Scientist: The target is an HPt domain-containing protein from Methylobacteriaceae, possibly just one domain of it: MNELAAAEPGFTPSAVFDADALTELEGLFGRPRLMDLLGVLDREIVLRLDPPADESAQLARDAHVLVSSSGALAFGDLSSACSALEQACLRGGDIAAQLGTAVHAARHARLAIATLRGV

The starting binder is a nanobody, numbered sequentially along its chain: QLQLVESGGGLVQAGGSMRLSCAASGSISNNWMGWHRQAPGKQRELVAAIAGSIIYYDDSVKGRFTISRDNTKNTVYLQMNSLKVEDTAVYYCARAVLTGLRLPAYWGQGTQVTVSS

Computed backbone of the complex, before any changes:
Amino acid sequence: MNELAAAEPGFTPSAVFDADALTELEGLFGRPRLMDLLGVLDREIVLRLDPPADESAQLARDAHVLVSSSGALAFGDLSSACSALEQACLRGGDIAAQLGTAVHAARHARLAIATLRGV
Amino acid sequence: QLQLVESGGGLVQAGGSMRLSCAASGSISNNWMGWHRQAPGKQRELVAAIAGSIIYYDDSVKGRFTISRDNTKNTVYLQMNSLKVEDTAVYYCARAVLTGLRLPAYWGQGTQVTVSS
Repeated sequence: MNELAAAEPGFTPSAVFDADALTELEGLFGRPRLMDLLGVLDREIVLRLDPPADESAQLARDAHVLVSSSGALAFGDLSSACSALEQACLRGGDIAAQLGTAVHAARHARLAIATLRGV
Repeated sequence: QLQLVESGGGLVQAGGSMRLSCAASGSISNNWMGWHRQAPGKQRELVAAIAGSIIYYDDSVKGRFTISRDNTKNTVYLQMNSLKVEDTAVYYCARAVLTGLRLPAYWGQGTQVTVSS
């Protein structure tokens, strides 16, 4: 957490994920289960954005899943970026720009997940 | 004013199966949807929850229960297999408001599941 904030201008540790929200989820699910769920999110990010789908319809579906999955685990920046990407795909917006933002947010989310899980 | 309506409960013998449904009056995308249960004299407890590709099961039901959803019908399901007398409870569908997690914000009226030996 602290190392990620120091590495990126304009970012704070809470911008990538909400630490208080993750603490609440840990209380609800238990720490081992929460670490497993973070692993699921990491694998979903790779599956859907590395590489992203070529077809805009499939990219919209992948972004849609990531909105919910990342938001559920309190990764708000990635969730917001995927929402904007989904909208660009559905409404003919600037997909390349929104994909760039989503890939950037995904990179930071994956680093944070690795740190949280100790891998 | 989101409304959640559960159905599918009833009486079943131990070892049997039952499927609960929860129809929502609005979109269930982008939210935790879950099933809770309350046995007589006990606190309501989370049984299973789903958001996107993220699924949680309580240890007591893992491997026996499956949560799923159909976003086109705004419906969440709980498939319950290998039922035990201990699964007897009122089952409630719920939607949580995220992030900053305050679970759950919306509840159904509940459906009784009774497992007889």

Where do they meet?

Colleague: On a mostly helical surface, where target L28, F29, L37, A72 and L73 offer nonpolar contacts and R33, E44, S68 and S69 offer polar ones. All structures and effects on binding are computed by a model, not measured.

Scientist: Binder W32, in CDR1, rests against target F29 and A72 and hydrogen-bonds to the A72 backbone. What does W32F do?

Colleague: The modelled interaction gets much weaker, with no reliable placement of the binder. Phenylalanine is smaller and lacks the ring NH, so lost bulk and a lost hydrogen bond may both matter.

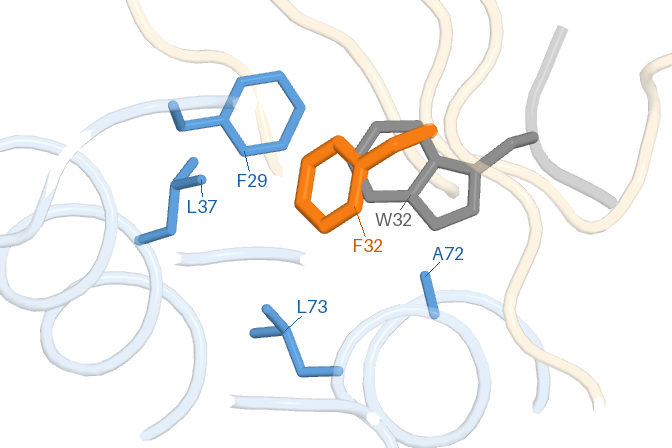
W32F near target F29, L37, A72 and L73, with the old side chain gray, the new one orange and target residues blue. These views use one predicted model apiece and draw its polar contacts as dashes; a bond that most other predictions lack is treated as absent in the text.

Scientist: In CDR2, S53 touches target E44 and hydrogen-bonds to target S69 through both backbone and side chain. What about S53A?

Colleague: Predicted affinity is higher, and this variant becomes the running best. Alanine keeps the E44 contact and the backbone bond. Perhaps the hydroxyl's bond does not repay the cost of shedding water.

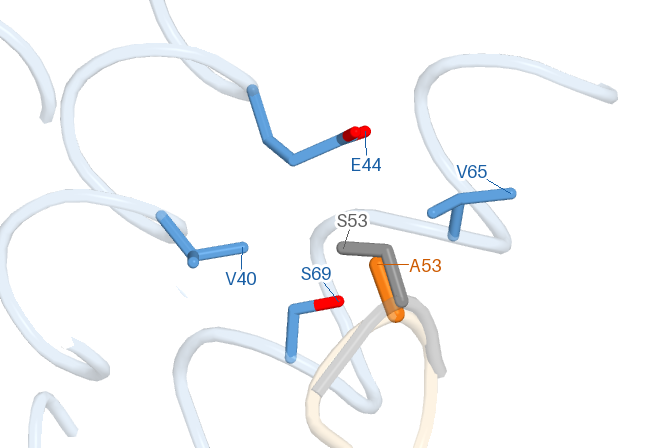
S53A beside target V40, E44, V65 and S69.

Scientist: Binder I54 sits among target L37, V40, L41, S69 and L73. How does I54T fare?

Colleague: It comes out far behind in the prediction, and its position on the target is uncertain. Threonine is probably too small and polar for this largely hydrophobic pocket.

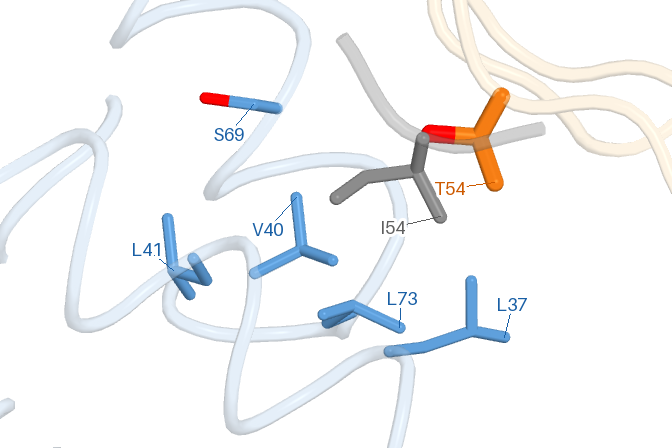
I54T among target L37, V40, L41, S69 and L73.

Scientist: Binder N30 hydrogen-bonds to target S68. What if N30Q lengthens it?

Colleague: Predicted affinity is about the same, so N30 stays. Glutamine only grazes target V67 and S68, while the backbone of binder S29 gains a bond to S68, which may compensate.

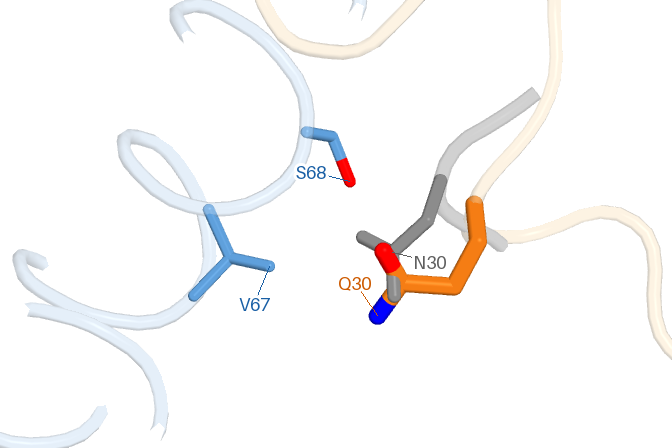
N30Q next to target V67 and S68.

Scientist: Back at binder W32, with its contacts to target F29 and A72, what does W32L give?

Colleague: A much weaker modelled interaction, without a dependable structure to inspect. Hydrophobic character alone seems insufficient here.

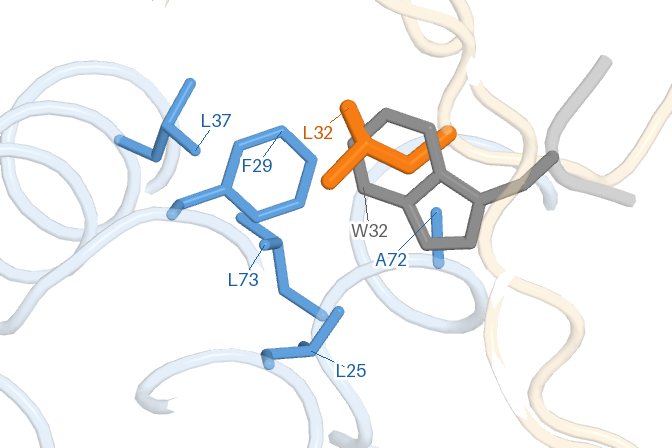
W32L with target L25, F29, L37, A72 and L73.

Scientist: And W32I, replacing the same ring with a differently branched side chain?

Colleague: It also falls far behind in the prediction, again with no trustworthy placement. All three replacements lack tryptophan's broad ring and hydrogen-bond donor, so they cannot tell us which matters more.

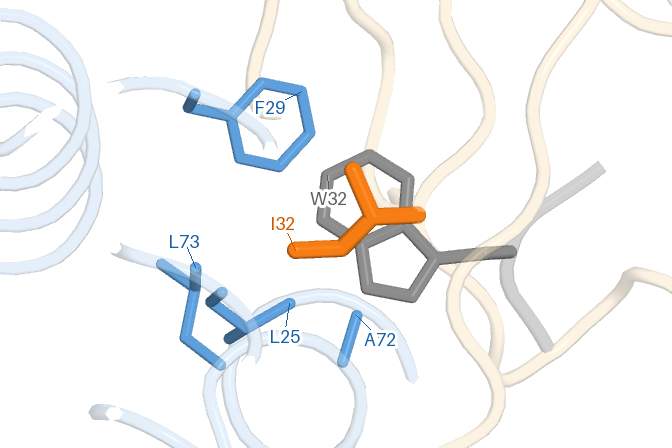
W32I with target L25, F29, A72 and L73.

Scientist: In the running best, L101 of CDR3 leans on target L28. What happens with L101G?

Colleague: The modelled interaction gets stronger, and the swap is kept alongside S53A. Glycine just brushes target D18, D20, A21 and E24, while binder L103 gains contact with E24. A more flexible loop may settle better against the surface.

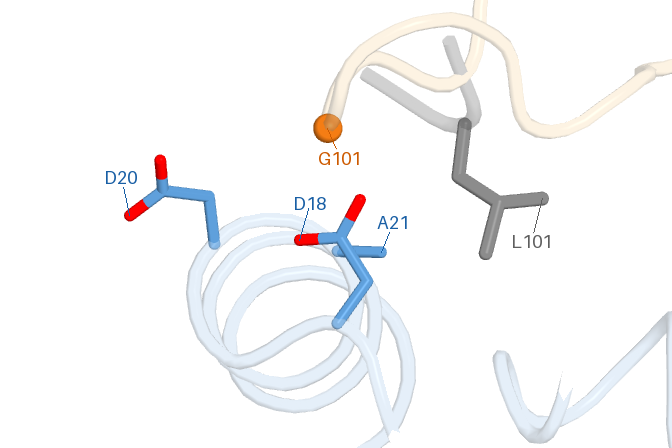
L101G near target D18, D20 and A21, with the old binder overlaid on the new pose.

Scientist: Binder L98 now lies against target A21 and A74. What about L98R?

Colleague: Predicted affinity is much lower. Arginine makes only glancing contact with target A21, G71 and A74. These small residues probably offer little to a long, charged side chain.

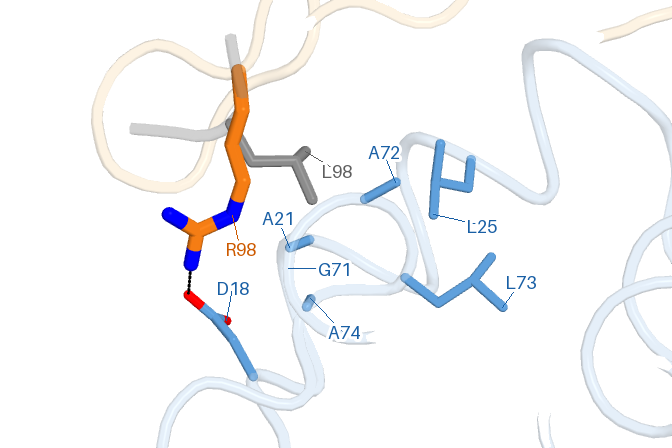
L98R near target D18, A21, G71 and A74.

Scientist: Binder N31 has no consistent contact with the target. Does N31D change anything?

Colleague: It comes out far behind in the prediction. Aspartate has no lasting contact either; binder L103 gains target L25, and binder L98 loses target A21. Those shifts don't explain so large a drop.

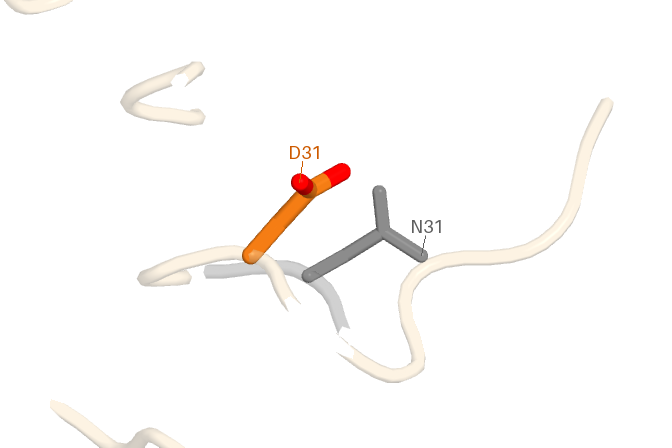
N31D, with no target residue close enough to draw.

Scientist: Suppose N31D comes with L98I, changing the leucine that meets target A21 and A74?

Colleague: The modelled interaction is much weaker than for the running best. D31 still has no steady partner, I98 touches target A72 instead, and the binder's S29 backbone bonds to target S68. Since N31D alone fares so poorly, isoleucine's own effect is unclear.

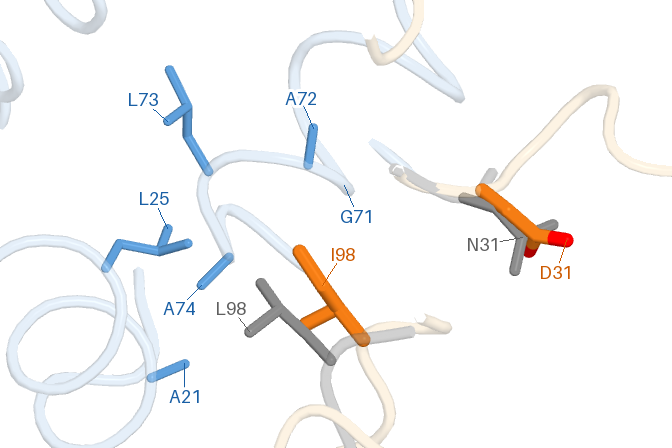
L98I and N31D, with target A21, L25, A72 and A74.

Scientist: Binder S29 skims target H64 and S68, while binder P104 has no regular target partner. How do S29E and P104T do together?

Colleague: They come out ahead in the prediction, and both join the running best. E29 lies against H64 and hydrogen-bonds to it, while its backbone bonds to S68. T104 makes no persistent contact, but the binder's G101 backbone gains a bond to target D18, and binder L103 reaches target L25. The new H64 contact or a reshaped CDR3 could be responsible; neither swap is seen alone.

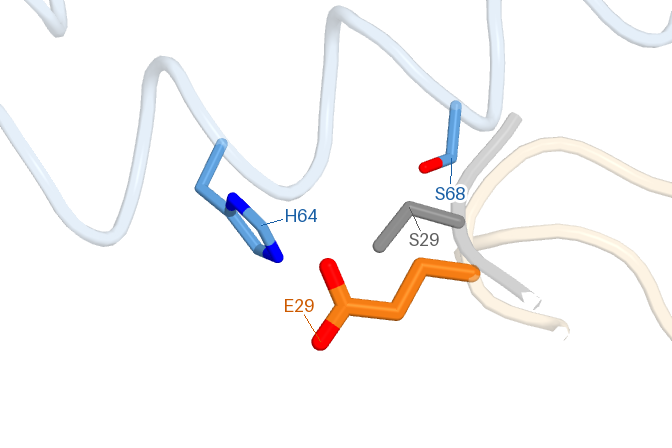
S29E beside target H64 and S68.

Scientist: Binder L103 now nestles against target L25 and L28, with a backbone bond to target E24. What does L103K do?

Colleague: Predicted affinity drops sharply. The backbone bond survives, but both leucine contacts go, and no salt bridge to E24 appears. Binder L98 also trades target A21 and A74 for L25. This spot likely needs nonpolar packing despite the nearby acid.

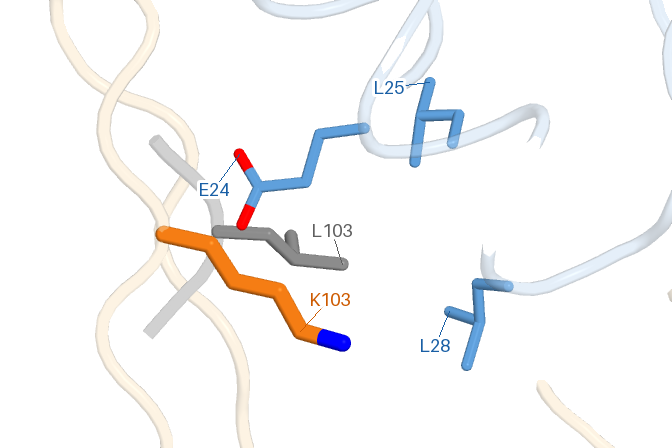
L103K beside target E24, L25 and L28.

Scientist: Binder A53 touches target E44 and bonds through its backbone to target S69. And A53V?

Colleague: It comes out roughly level in the prediction, so alanine remains. Valine keeps both contacts and adds target V65, but binder L98 loses target A74 and binder G101 loses its bond to target D18. The gain and losses may cancel.

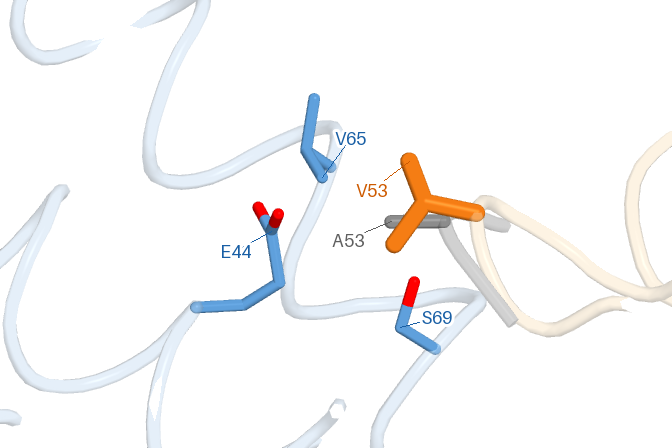
A53V near target E44, V65 and S69.

Scientist: Binder Y56 lies against target F29 and R33. How does Y56D compare?

Colleague: The modelled interaction weakens greatly, although aspartate forms a salt bridge with R33 and touches target F29 and L37. The charge pair probably cannot make up for losing a broad ring and placing an acid beside nonpolar residues.

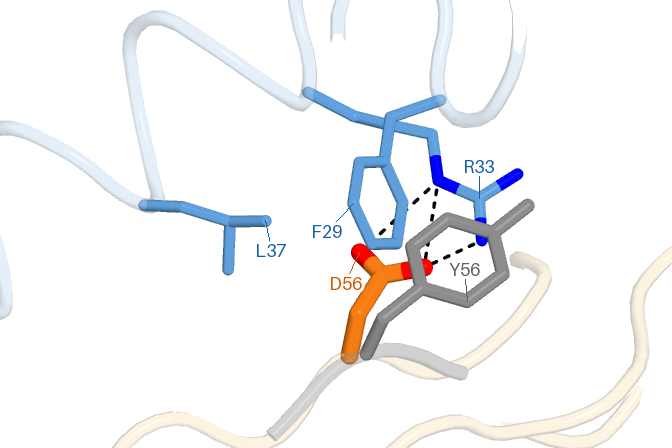
Y56D with target F29, R33 and L37.

Scientist: What about I54N, where isoleucine meets target L37, V40, L41, S69 and L73?

Colleague: Predicted affinity is far lower. Asparagine bonds to the S69 backbone and keeps L73, but loses the other three, while binder A49 picks up target F29. As with threonine, a polar group seems a poor substitute for hydrophobic filling.

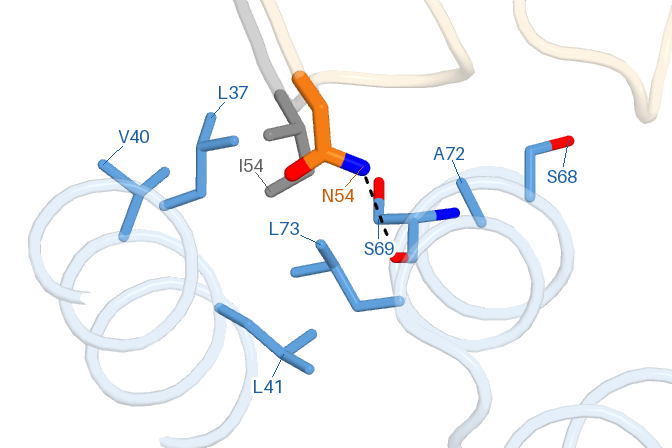
I54N among target L37, V40, L41, S69 and L73.

Scientist: Binder Y56 touches target F29 and R33, and binder L98 touches target A21 and A74. What if Y56L and L98Y are combined?

Colleague: That variant lands far behind in the prediction. L56 meets target R33 and L37, and Y98 meets target D18. Binder W32 gains target L37, binder A49 gains target F29, and binder D58 forms a salt bridge with R33. However, binder L46 loses target L28, and binder I54 loses target L37 and L73. Disturbed central packing may outweigh the additions, though neither swap can be singled out.

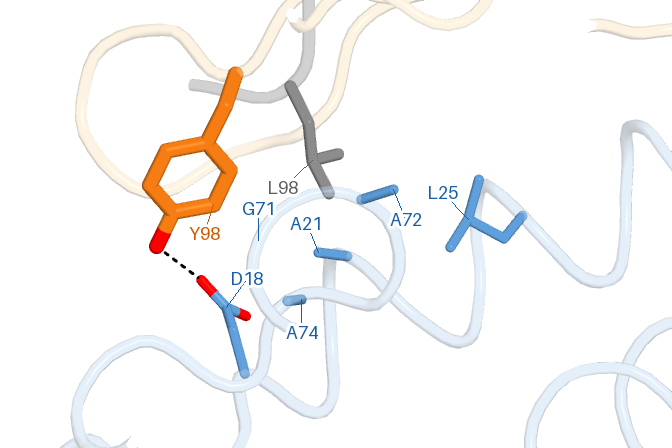
L98Y near target D18, A21, L25 and A74.

Scientist: Which design is best overall?

Colleague: The one carrying S29E, S53A, L101G and P104T. Its predicted affinity is much higher than the start's, and its interface is modelled with confidence.

Its sequence is: QLQLVESGGGLVQAGGSMRLSCAASGSIENNWMGWHRQAPGKQRELVAAIAGAIIYYDDSVKGRFTISRDNTKNTVYLQMNSLKVEDTAVYYCARAVLTGGRLTAYWGQGTQVTVSS

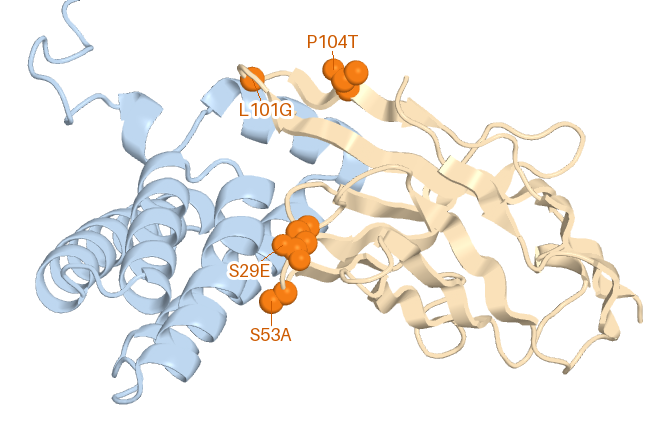
The whole final complex, with the target pale blue, the binder pale orange and side chains that differ from the start as orange spheres.

Scientist: So what does this target want from a binder?

Colleague: The predictions favor a hydrophobic center. That means binder W32 against target L25, F29 and A72, with its bond to the A72 backbone, and binder I54 in the pocket around target L37, V40, L41 and L73. They also favor tyrosine at binder position 56 against target F29 and R33, leucine at 98 against target A21 and A74, and leucine at 103 against target L25 and L28.

Around that center, they favor alanine or valine at binder position 53 and glycine at 101, and accept either asparagine or glutamine at 30. Binder E29, facing target H64, is supported only together with T104. Binder L46 covers target L28 and F29, while binder Y57 and D59 engage target R33, though no swap probes those three binder positions.

The predictions argue against shrinking binder W32, making position 54 polar, or introducing the charges of Y56D, L98R and L103K. They also disfavor N31D, despite its lack of steady target contact. On this modelled surface, a new hydrogen bond or salt bridge does not appear to repay the loss of well-fitted nonpolar packing.